# Designing a minibinder against a β-hydroxyacyl-ACP dehydratase

The binder covers a stretch of β-strand, the start of a neighbouring helix and the loops beside them on a β-hydroxyacyl-ACP dehydratase from Lentisphaerota. All structures and binding effects described here are computed, not measured.

Target sequence: MAGSLVLDSDFPGFRGHFPGNPILPGACLIEAAVQLISCGTGKALLLAEVERVKFFSPVKPGEEVKLDFNIEYLPDAISAKGTMMSGDRKICTMKLKMTAGCCAG

Starting binder, 94 residues: NPPLSAEEYYRLYNRSRVARIVFENVARKDFGVSPRRADAVMRLIRRKSPRLFERVMRVFGRLLRALFFGEGEVDVEDIKRELKEILREFFRSL

Predicted complex (target, then binder):
Amino acid sequence: MAGSLVLDSDFPGFRGHFPGNPILPGACLIEAAVQLISCGTGKALLLAEVERVKFFSPVKPGEEVKLDFNIEYLPDAISAKGTMMSGDRKICTMKLKMTAGCCAG
Amino acid sequence: NPPLSAEEYYRLYNRSRVARIVFENVARKDFGVSPRRADAVMRLIRRKSPRLFERVMRVFGRLLRALFFGEGEVDVEDIKRELKEILREFFRSL
């Protein structure tokens, strides 16, 4: 399951993070993963567990970030494991567990 | 890179659903604390044991720096393991 995103300097996630050095918060990267998996599975998913996250390099405004995740269907959840890259630069790796909500947006 | 106090990390912790989920996972899986009670347990640690609260926030500081500042490599399994040890000590002290 793959996707990409580009966030410009006016994206709210850069505000207050940080004067002179805008960096996308790691929480936004996790939310982007949840949204990718939700779209790819057609389910409204909620983050239930963070099993592993490694942040290697920050994301600056204007960078294209490519997401590549493998999913596994569990009895009560979806497990997703993957990486985010900007060109050949590794941004992060993560393994998440998500549960299906009853409310699709 | 100014150092942050435990109280400053706690403010970031309270702004981070991700960080709170990590604490909830450990509290539930290892100590039977319901997710609804996790915030109350954190507040109890802060009130009853400032030394353990500082250790909790120092452990979370690594995750919070990654989540808010984009710094460092963080393995959440290490965070969970360290939190489990602190929680074990806290509950034995009650």
């Amino acid at each position: 399951m793959a996707g990409s995103l580009v966030l410009d300097s006016d994206f709210p996630g850069f505000r207050g993070h940080f004067p002179g050095n805008p960096i996308l918060p790691g929480a936004c990267l996790i939310e982007a993963a949840v949204q990718l998996i939700s779209c790819g599975t057609g389910k409204a998913l909620l983050l239930a567990e963070v099993e592993r996250v490694k942040f290697f390099s920050p994301v600056k405004p204007g960078e294209e970030v490519k997401l590549d995740f493998n999913i596994e269907y569990l009895p009560d959840a979806i497990s997703a494991k993957g990486t985010m890259m900007s060109g050949d630069r590794k941004i992060c790796t993560m393994k998440l567990k998500m549960t299906a909500g009853c409310c699709a947006g | 890179n100014p150092p942050l106090s435990a109280e400053e990390y706690y403010r970031l912790y309270n702004r981070s659903r991700v960080a709170r989920i990590v604490f909830e996972n450990v509290a539930r899986k290892d100590f039977g604390v319901s997710p609804r009670r996790a915030d109350a347990v954190m507040r109890l640690i802060r009130r009853k044991s400032p030394r353990l609260f500082e250790r909790v926030m120092r452990v979370f500081g690594r995750l919070l720096r990654a989540l808010f500042f984009g710094e460092g490599e963080v393995d959440v399994e290490d965070i969970k393991r360290e939190l489990k040890e602190i929680l074990r000590e806290f509950f034995r002290s009650l």

Each design is compared with the parent sequence, the best one so far. Substitutions are always in the binder, and residues of the enzyme are labelled as the target's.

## The helical contacts and the strand beside them

The A66I+L67Q variant is predicted to lose affinity. In the parent, A66 and L67 of the fourth helix rest against target F55, and L67 also meets target G26 through packing and a backbone hydrogen bond. The variant has no reliable docked position. Added bulk at 66 or polarity at 67 could each disturb this nonpolar patch.

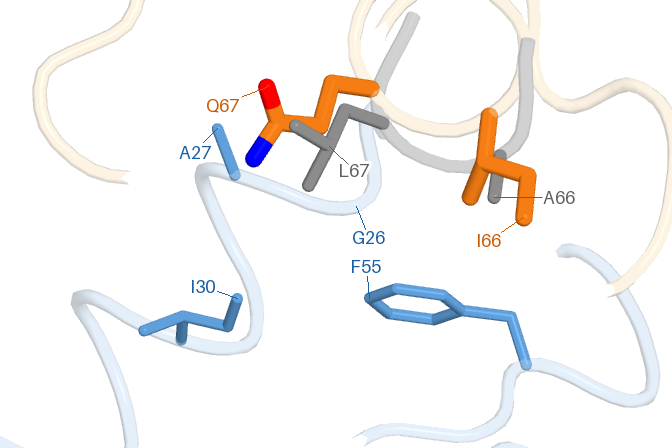
L67Q and A66I near target G26, A27, I30 and F55, with old side chains gray, new ones orange and target residues blue. Here and below, any dashes link polar atoms that lie close in one sampled model; a bond that most other predictions lack is treated as absent in the text.

Judged against the parent sequence, I21T+D75R confers diminished predicted binding. I21 lies against target L47 and D75 against target K54, but the variant's placement is uncertain. Threonine offers less hydrocarbon to the leucine, and arginine may be repelled by the lysine.

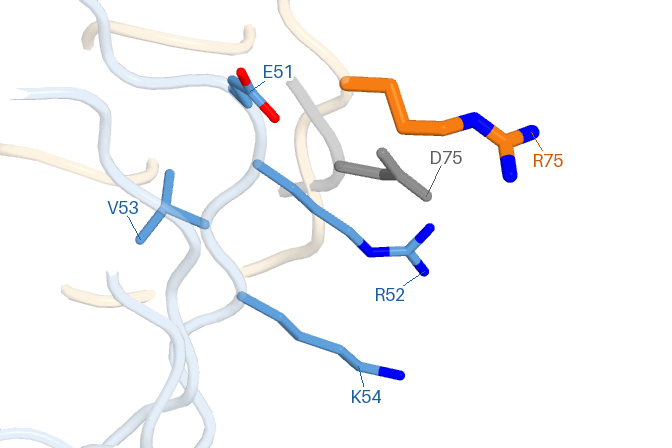
D75R beside target E51, R52, V53 and K54.

For K29Y+V74I+V76F, the prediction is greatly reduced binding. K29 forms a salt bridge with target E49, V74 grazes target V53 to F55, and V76 sits against target V50 and V53. No dependable complex emerges. Tyrosine cannot supply the charge, and the larger side chains may crowd the target strand.

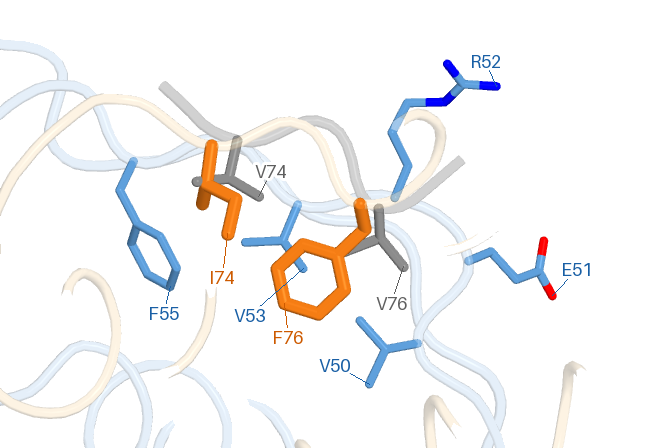
V76F and V74I along target V50, E51, R52, V53 and F55.

Of the parent sequence and R15E+A66V+L67A, the better predicted binder is the parent. R15 has no lasting target contact, so suspicion falls on the pair beside target F55, where alanine removes most of the leucine side chain and valine adds a branch. With the variant's docking unresolved, this remains an inference.

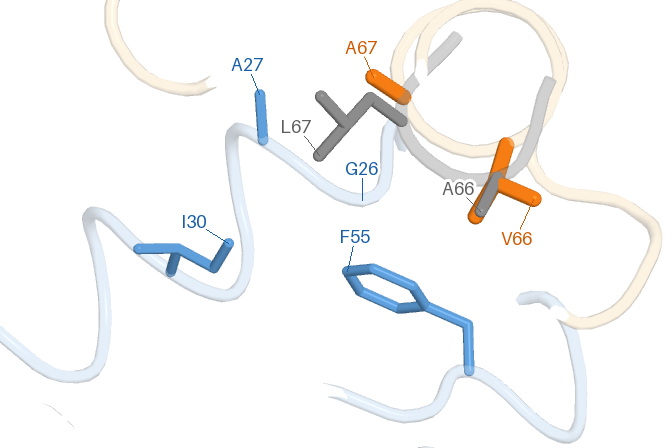
L67A and A66V near target G26, A27, I30 and F55.

The N25M+L67E+V76I variant is expected to lose affinity, and its binding mode is unclear. Methionine cannot reproduce the hydrogen bond from N25 to the backbone of target A48. Glutamate brings charge to the nonpolar site of L67, and isoleucine enlarges the side chain facing target V50. Any of these could contribute.

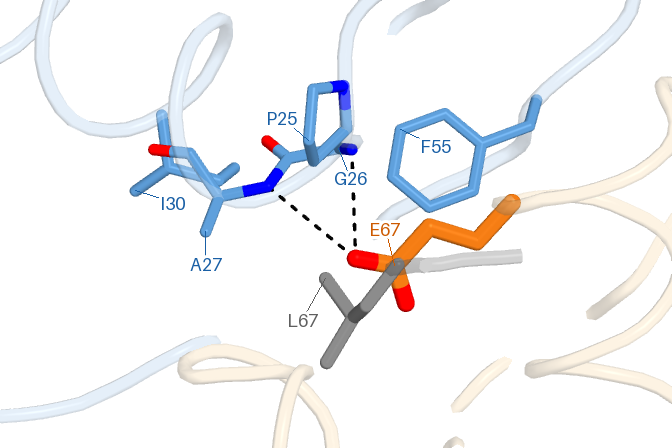
L67E near target P25, G26, A27, I30 and F55.

## The binder loop and its surroundings

Relative to the parent sequence, N1P+G70I confers improved predicted binding. Position 1 stays off the interface. G70 only skims target I23 and P58, whereas I70 nestles against target I23, F55, S57 and P58, although binder F68 loses its packing with target H17. Filling this largely nonpolar patch is the likeliest source of the gain, but it is not tested alone. Both substitutions enter the parent sequence.

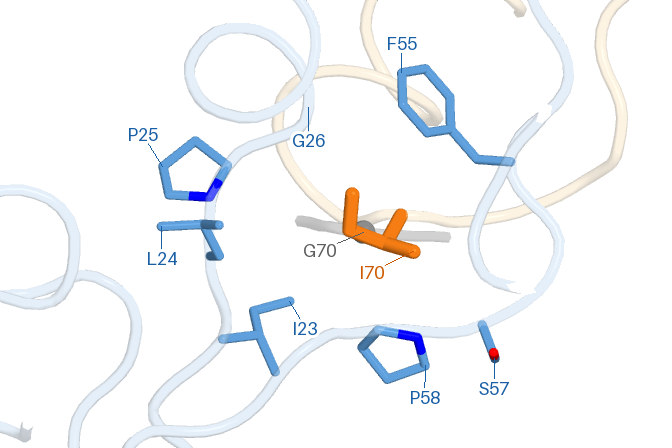
G70I among target I23, L24, P25, G26, F55, S57 and P58.

The predicted effect of G72A+I79V is reduced binding. Residue 72 brushes target F55 before and after, and residue 79 makes no persistent contact. Binder L67 gains a backbone hydrogen bond with target A27 but stops packing against target G26. The loop may need glycine's flexibility, or the shorter valine may loosen the binder's own core.

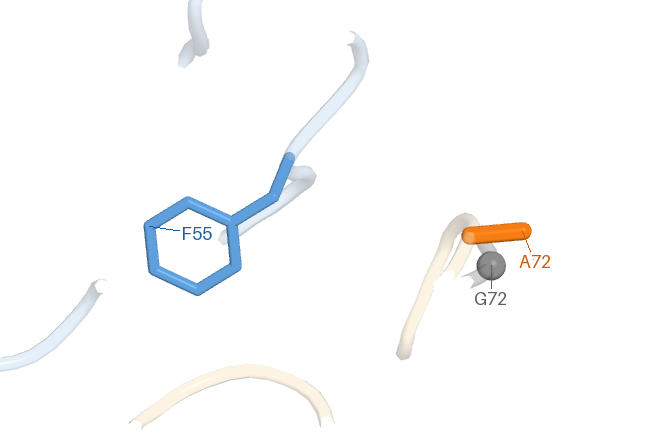
G72A next to target F55.

Between the parent sequence and L67V+I70L+V76N, the modelled advantage lies with the parent, by a wide margin. The variant cannot be placed with confidence. It shortens L67 beside target G26 and F55, reshapes I70 beside target P58, and makes V76 polar where it lies along target E51 to V53. Several hydrophobic contacts are thus at risk together.

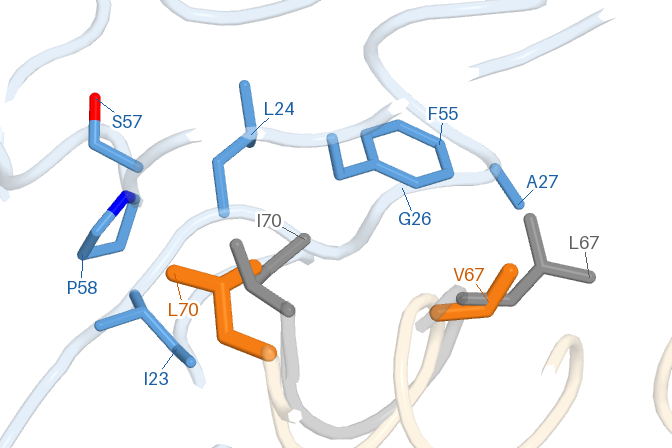
I70L and L67V, laid onto the earlier design's pose, near target I23, L24, G26, A27, F55, S57 and P58.

## The flanks of the interface and the binder's body

The K29R+A66E variant loses affinity in the prediction. R29 keeps the salt bridge with target E49 and adds one with target E51, and binder V18 reaches target A27. However, E66 gives up the contact with target F55, while binder N25 and F68 lose their hydrogen bonds to target A48 and H17. An extra salt bridge apparently does not offset these losses.

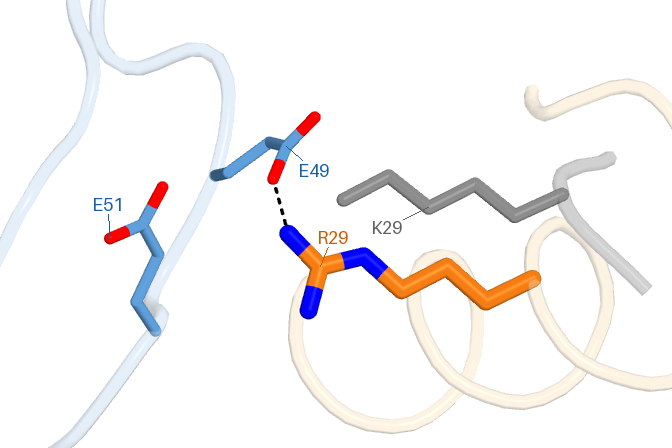
K29R facing target E49 and E51.

Against the parent sequence, L63I+A66G+E73S leaves predicted binding about the same. Residue 63 remains at the fringe of target V53. G66 only skims target G26 and F55, and S73 trades the glutamate's packing against target F56 for slight contact with target K54 and F55. Small residues seem tolerable at 66 and 73, but the parent is retained.

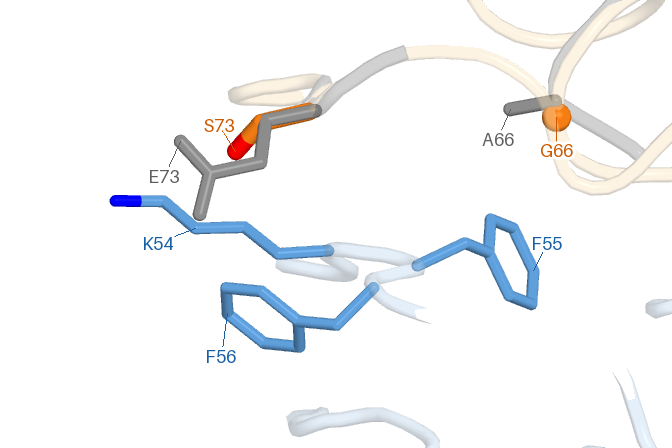
E73S and A66G near target K54, F55 and F56.

For F23W+L44E, the computed result is enhanced binding. Neither position, in the second and third helices respectively, holds a contact with the target before or after, so the contacts do not explain the gain. An effect on the binder's own fold is possible. Both substitutions are carried forward.

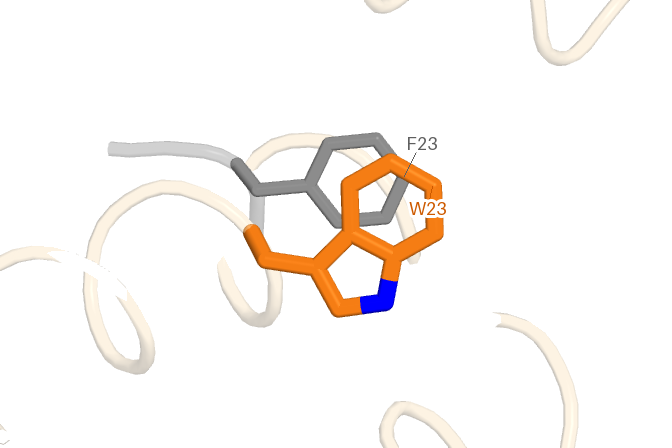
F23W, with no target residue close enough to be drawn.

## The edge of the target strand and its neighbours

Of the parent sequence and E73Q+E77N, the parent is predicted to bind better. In the current parent, E73 lies against target K54 and forms a salt bridge with it. Q73 touches target K54 and F56 but lacks the charge, while residue 77 stays marginal to target E51. The lost bridge may matter when a long side chain remains, though the pair cannot separate the causes.

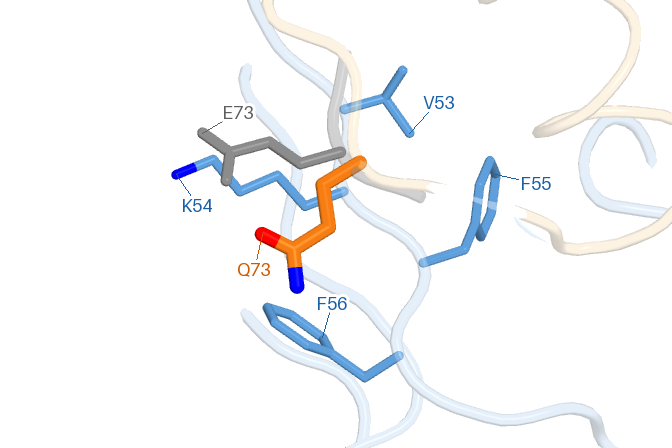
E73Q beside target V53, K54, F55 and F56.

The I21E+L67S+V74F variant is predicted to lose a great deal of affinity and finds no trustworthy position on the target. Polar residues replace the hydrocarbon facing target L47, G26 and F55. V74 makes a backbone hydrogen bond with target V53, which phenylalanine could preserve only if its ring found room.

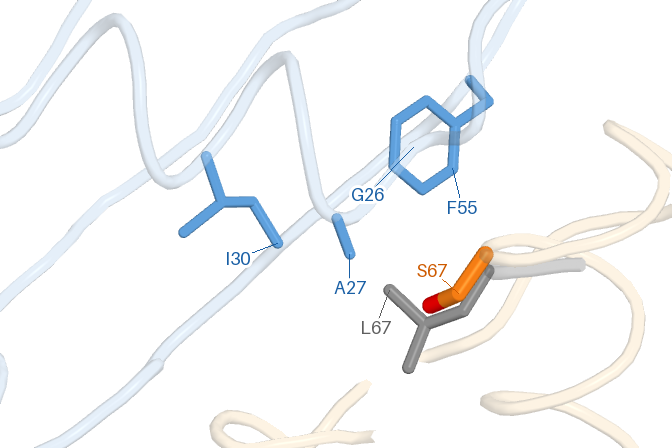
L67S near target G26, A27, I30 and F55.

Compared with the parent sequence, E73P+V76L confers sharply diminished predicted binding. P73 loses the packing and salt bridge with target K54 and only grazes target F55. L76 meets target V50, R52 and V53, where valine meets target V50 and E51. Proline's constrained backbone and leucine's longer reach could each distort the pairing of binder and target strands.

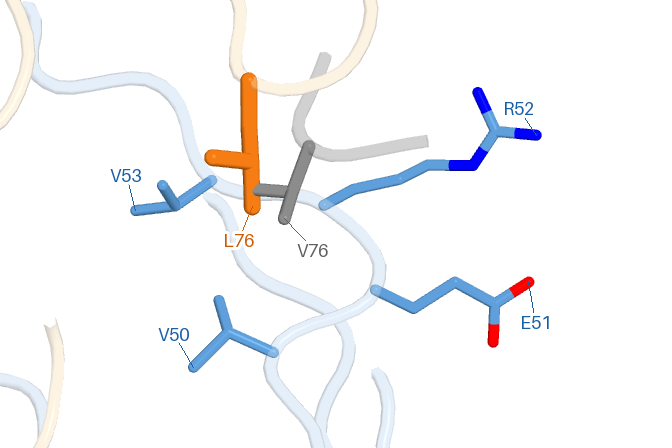
V76L against target V50, E51, R52 and V53.

With G72F+K80N, the prediction is much weaker binding, and the docking is again uncertain. In the parent, G72 makes a backbone hydrogen bond with target F55, and K80 forms a salt bridge with target E49. Asparagine removes that charge. Since alanine at 72 also appears in a weaker design, any side chain there may hinder the close backbone approach.

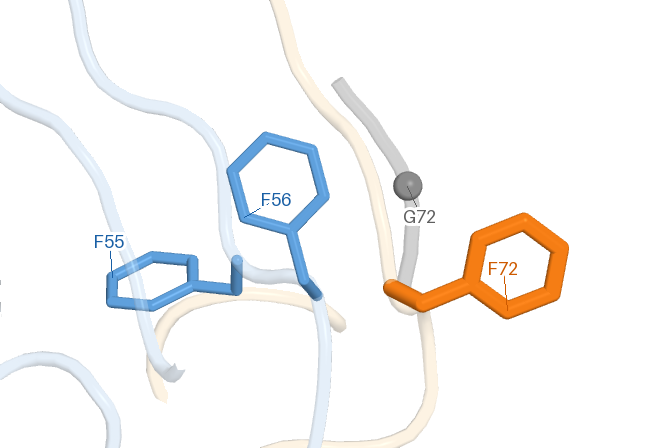
G72F next to target F55 and F56.

Of the parent sequence and V18F+F69E+E73F, the parent is by far the better predicted binder. F18 extends the valine's contact with target I30 to target A27, E31 and L47. E69 still touches target F18, but now sets a charge against the ring, and F73 lies against target K54 and F56 without a salt bridge. Binder K29 loses its bridge to target E49, and I70 its contact with target F55. More contact at one spot may come at the expense of fit elsewhere.

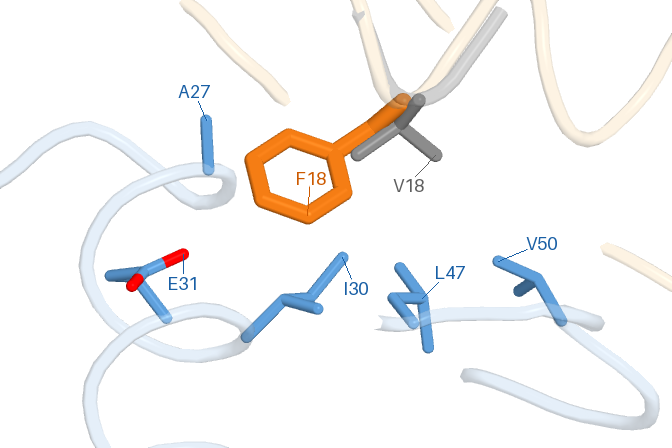
V18F among target A27, I30, E31, L47 and V50.

The E73G+E77K+K80R variant gains substantially in predicted affinity. The salt bridges from E73 to target K54 and from K80 to target E49 both disappear, so neither is essential. G73 only skims target V53 and K54, R80 has no stable contact, and K77 remains at the fringe of target E51. Binder V18 gains contact with target A27, and D75 with target R52. Glycine may let the strand settle, and lysine may suit the nearby glutamate, but the contacts explain little of so large a gain. All three substitutions are kept.

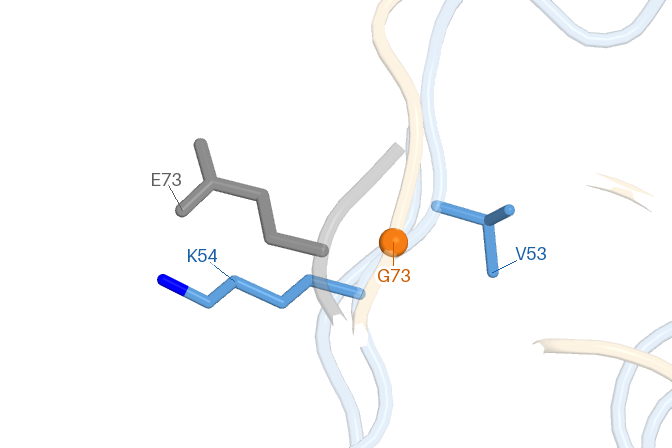
E73G beside target V53 and K54.

## What the target asks of a binder

That last design is the best overall, with a confidently modelled interface and far better predicted binding than the start. It carries N1P+F23W+L44E+G70I+E73G+E77K+K80R.

Final binder: PPPLSAEEYYRLYNRSRVARIVWENVARKDFGVSPRRADAVMREIRRKSPRLFERVMRVFGRLLRALFFIEGGVDVKDIRRELKEILREFFRSL

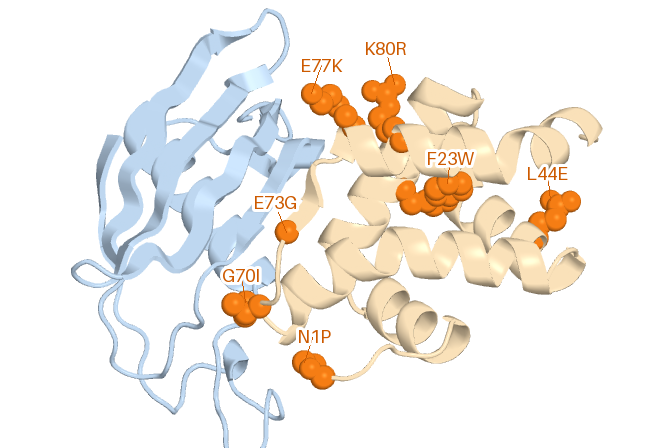
The whole final complex, with the target pale blue, the binder pale orange and side chains that differ from the start as orange spheres.

The predictions favor a hydrophobic cluster around target F55: a small residue at binder position 66, leucine at 67 and isoleucine at 70, which also reaches target S57 and P58. Alongside it, binder F69 meets target F18, and the backbone of F68 hydrogen-bonds to target H17. On the second helix, V18 and I21 cover target A27, I30 and L47, N25 bonds to the backbone of target A48, and K29 pairs with target E49.

They also favor backbone pairing along the target strand, with binder G72, V74 and V76 hydrogen-bonded to target F55, V53 and E51. Glycine at 73 and basic residues at 77 and 80 do best as a set.

The changes to avoid are replacing L67, G72 or V76, enlarging 66 or 74, making 21 or 69 polar, and placing proline or an aromatic ring at 73. Because every design combines substitutions, these preferences are inferred from groups of changes, and none is established for a single position.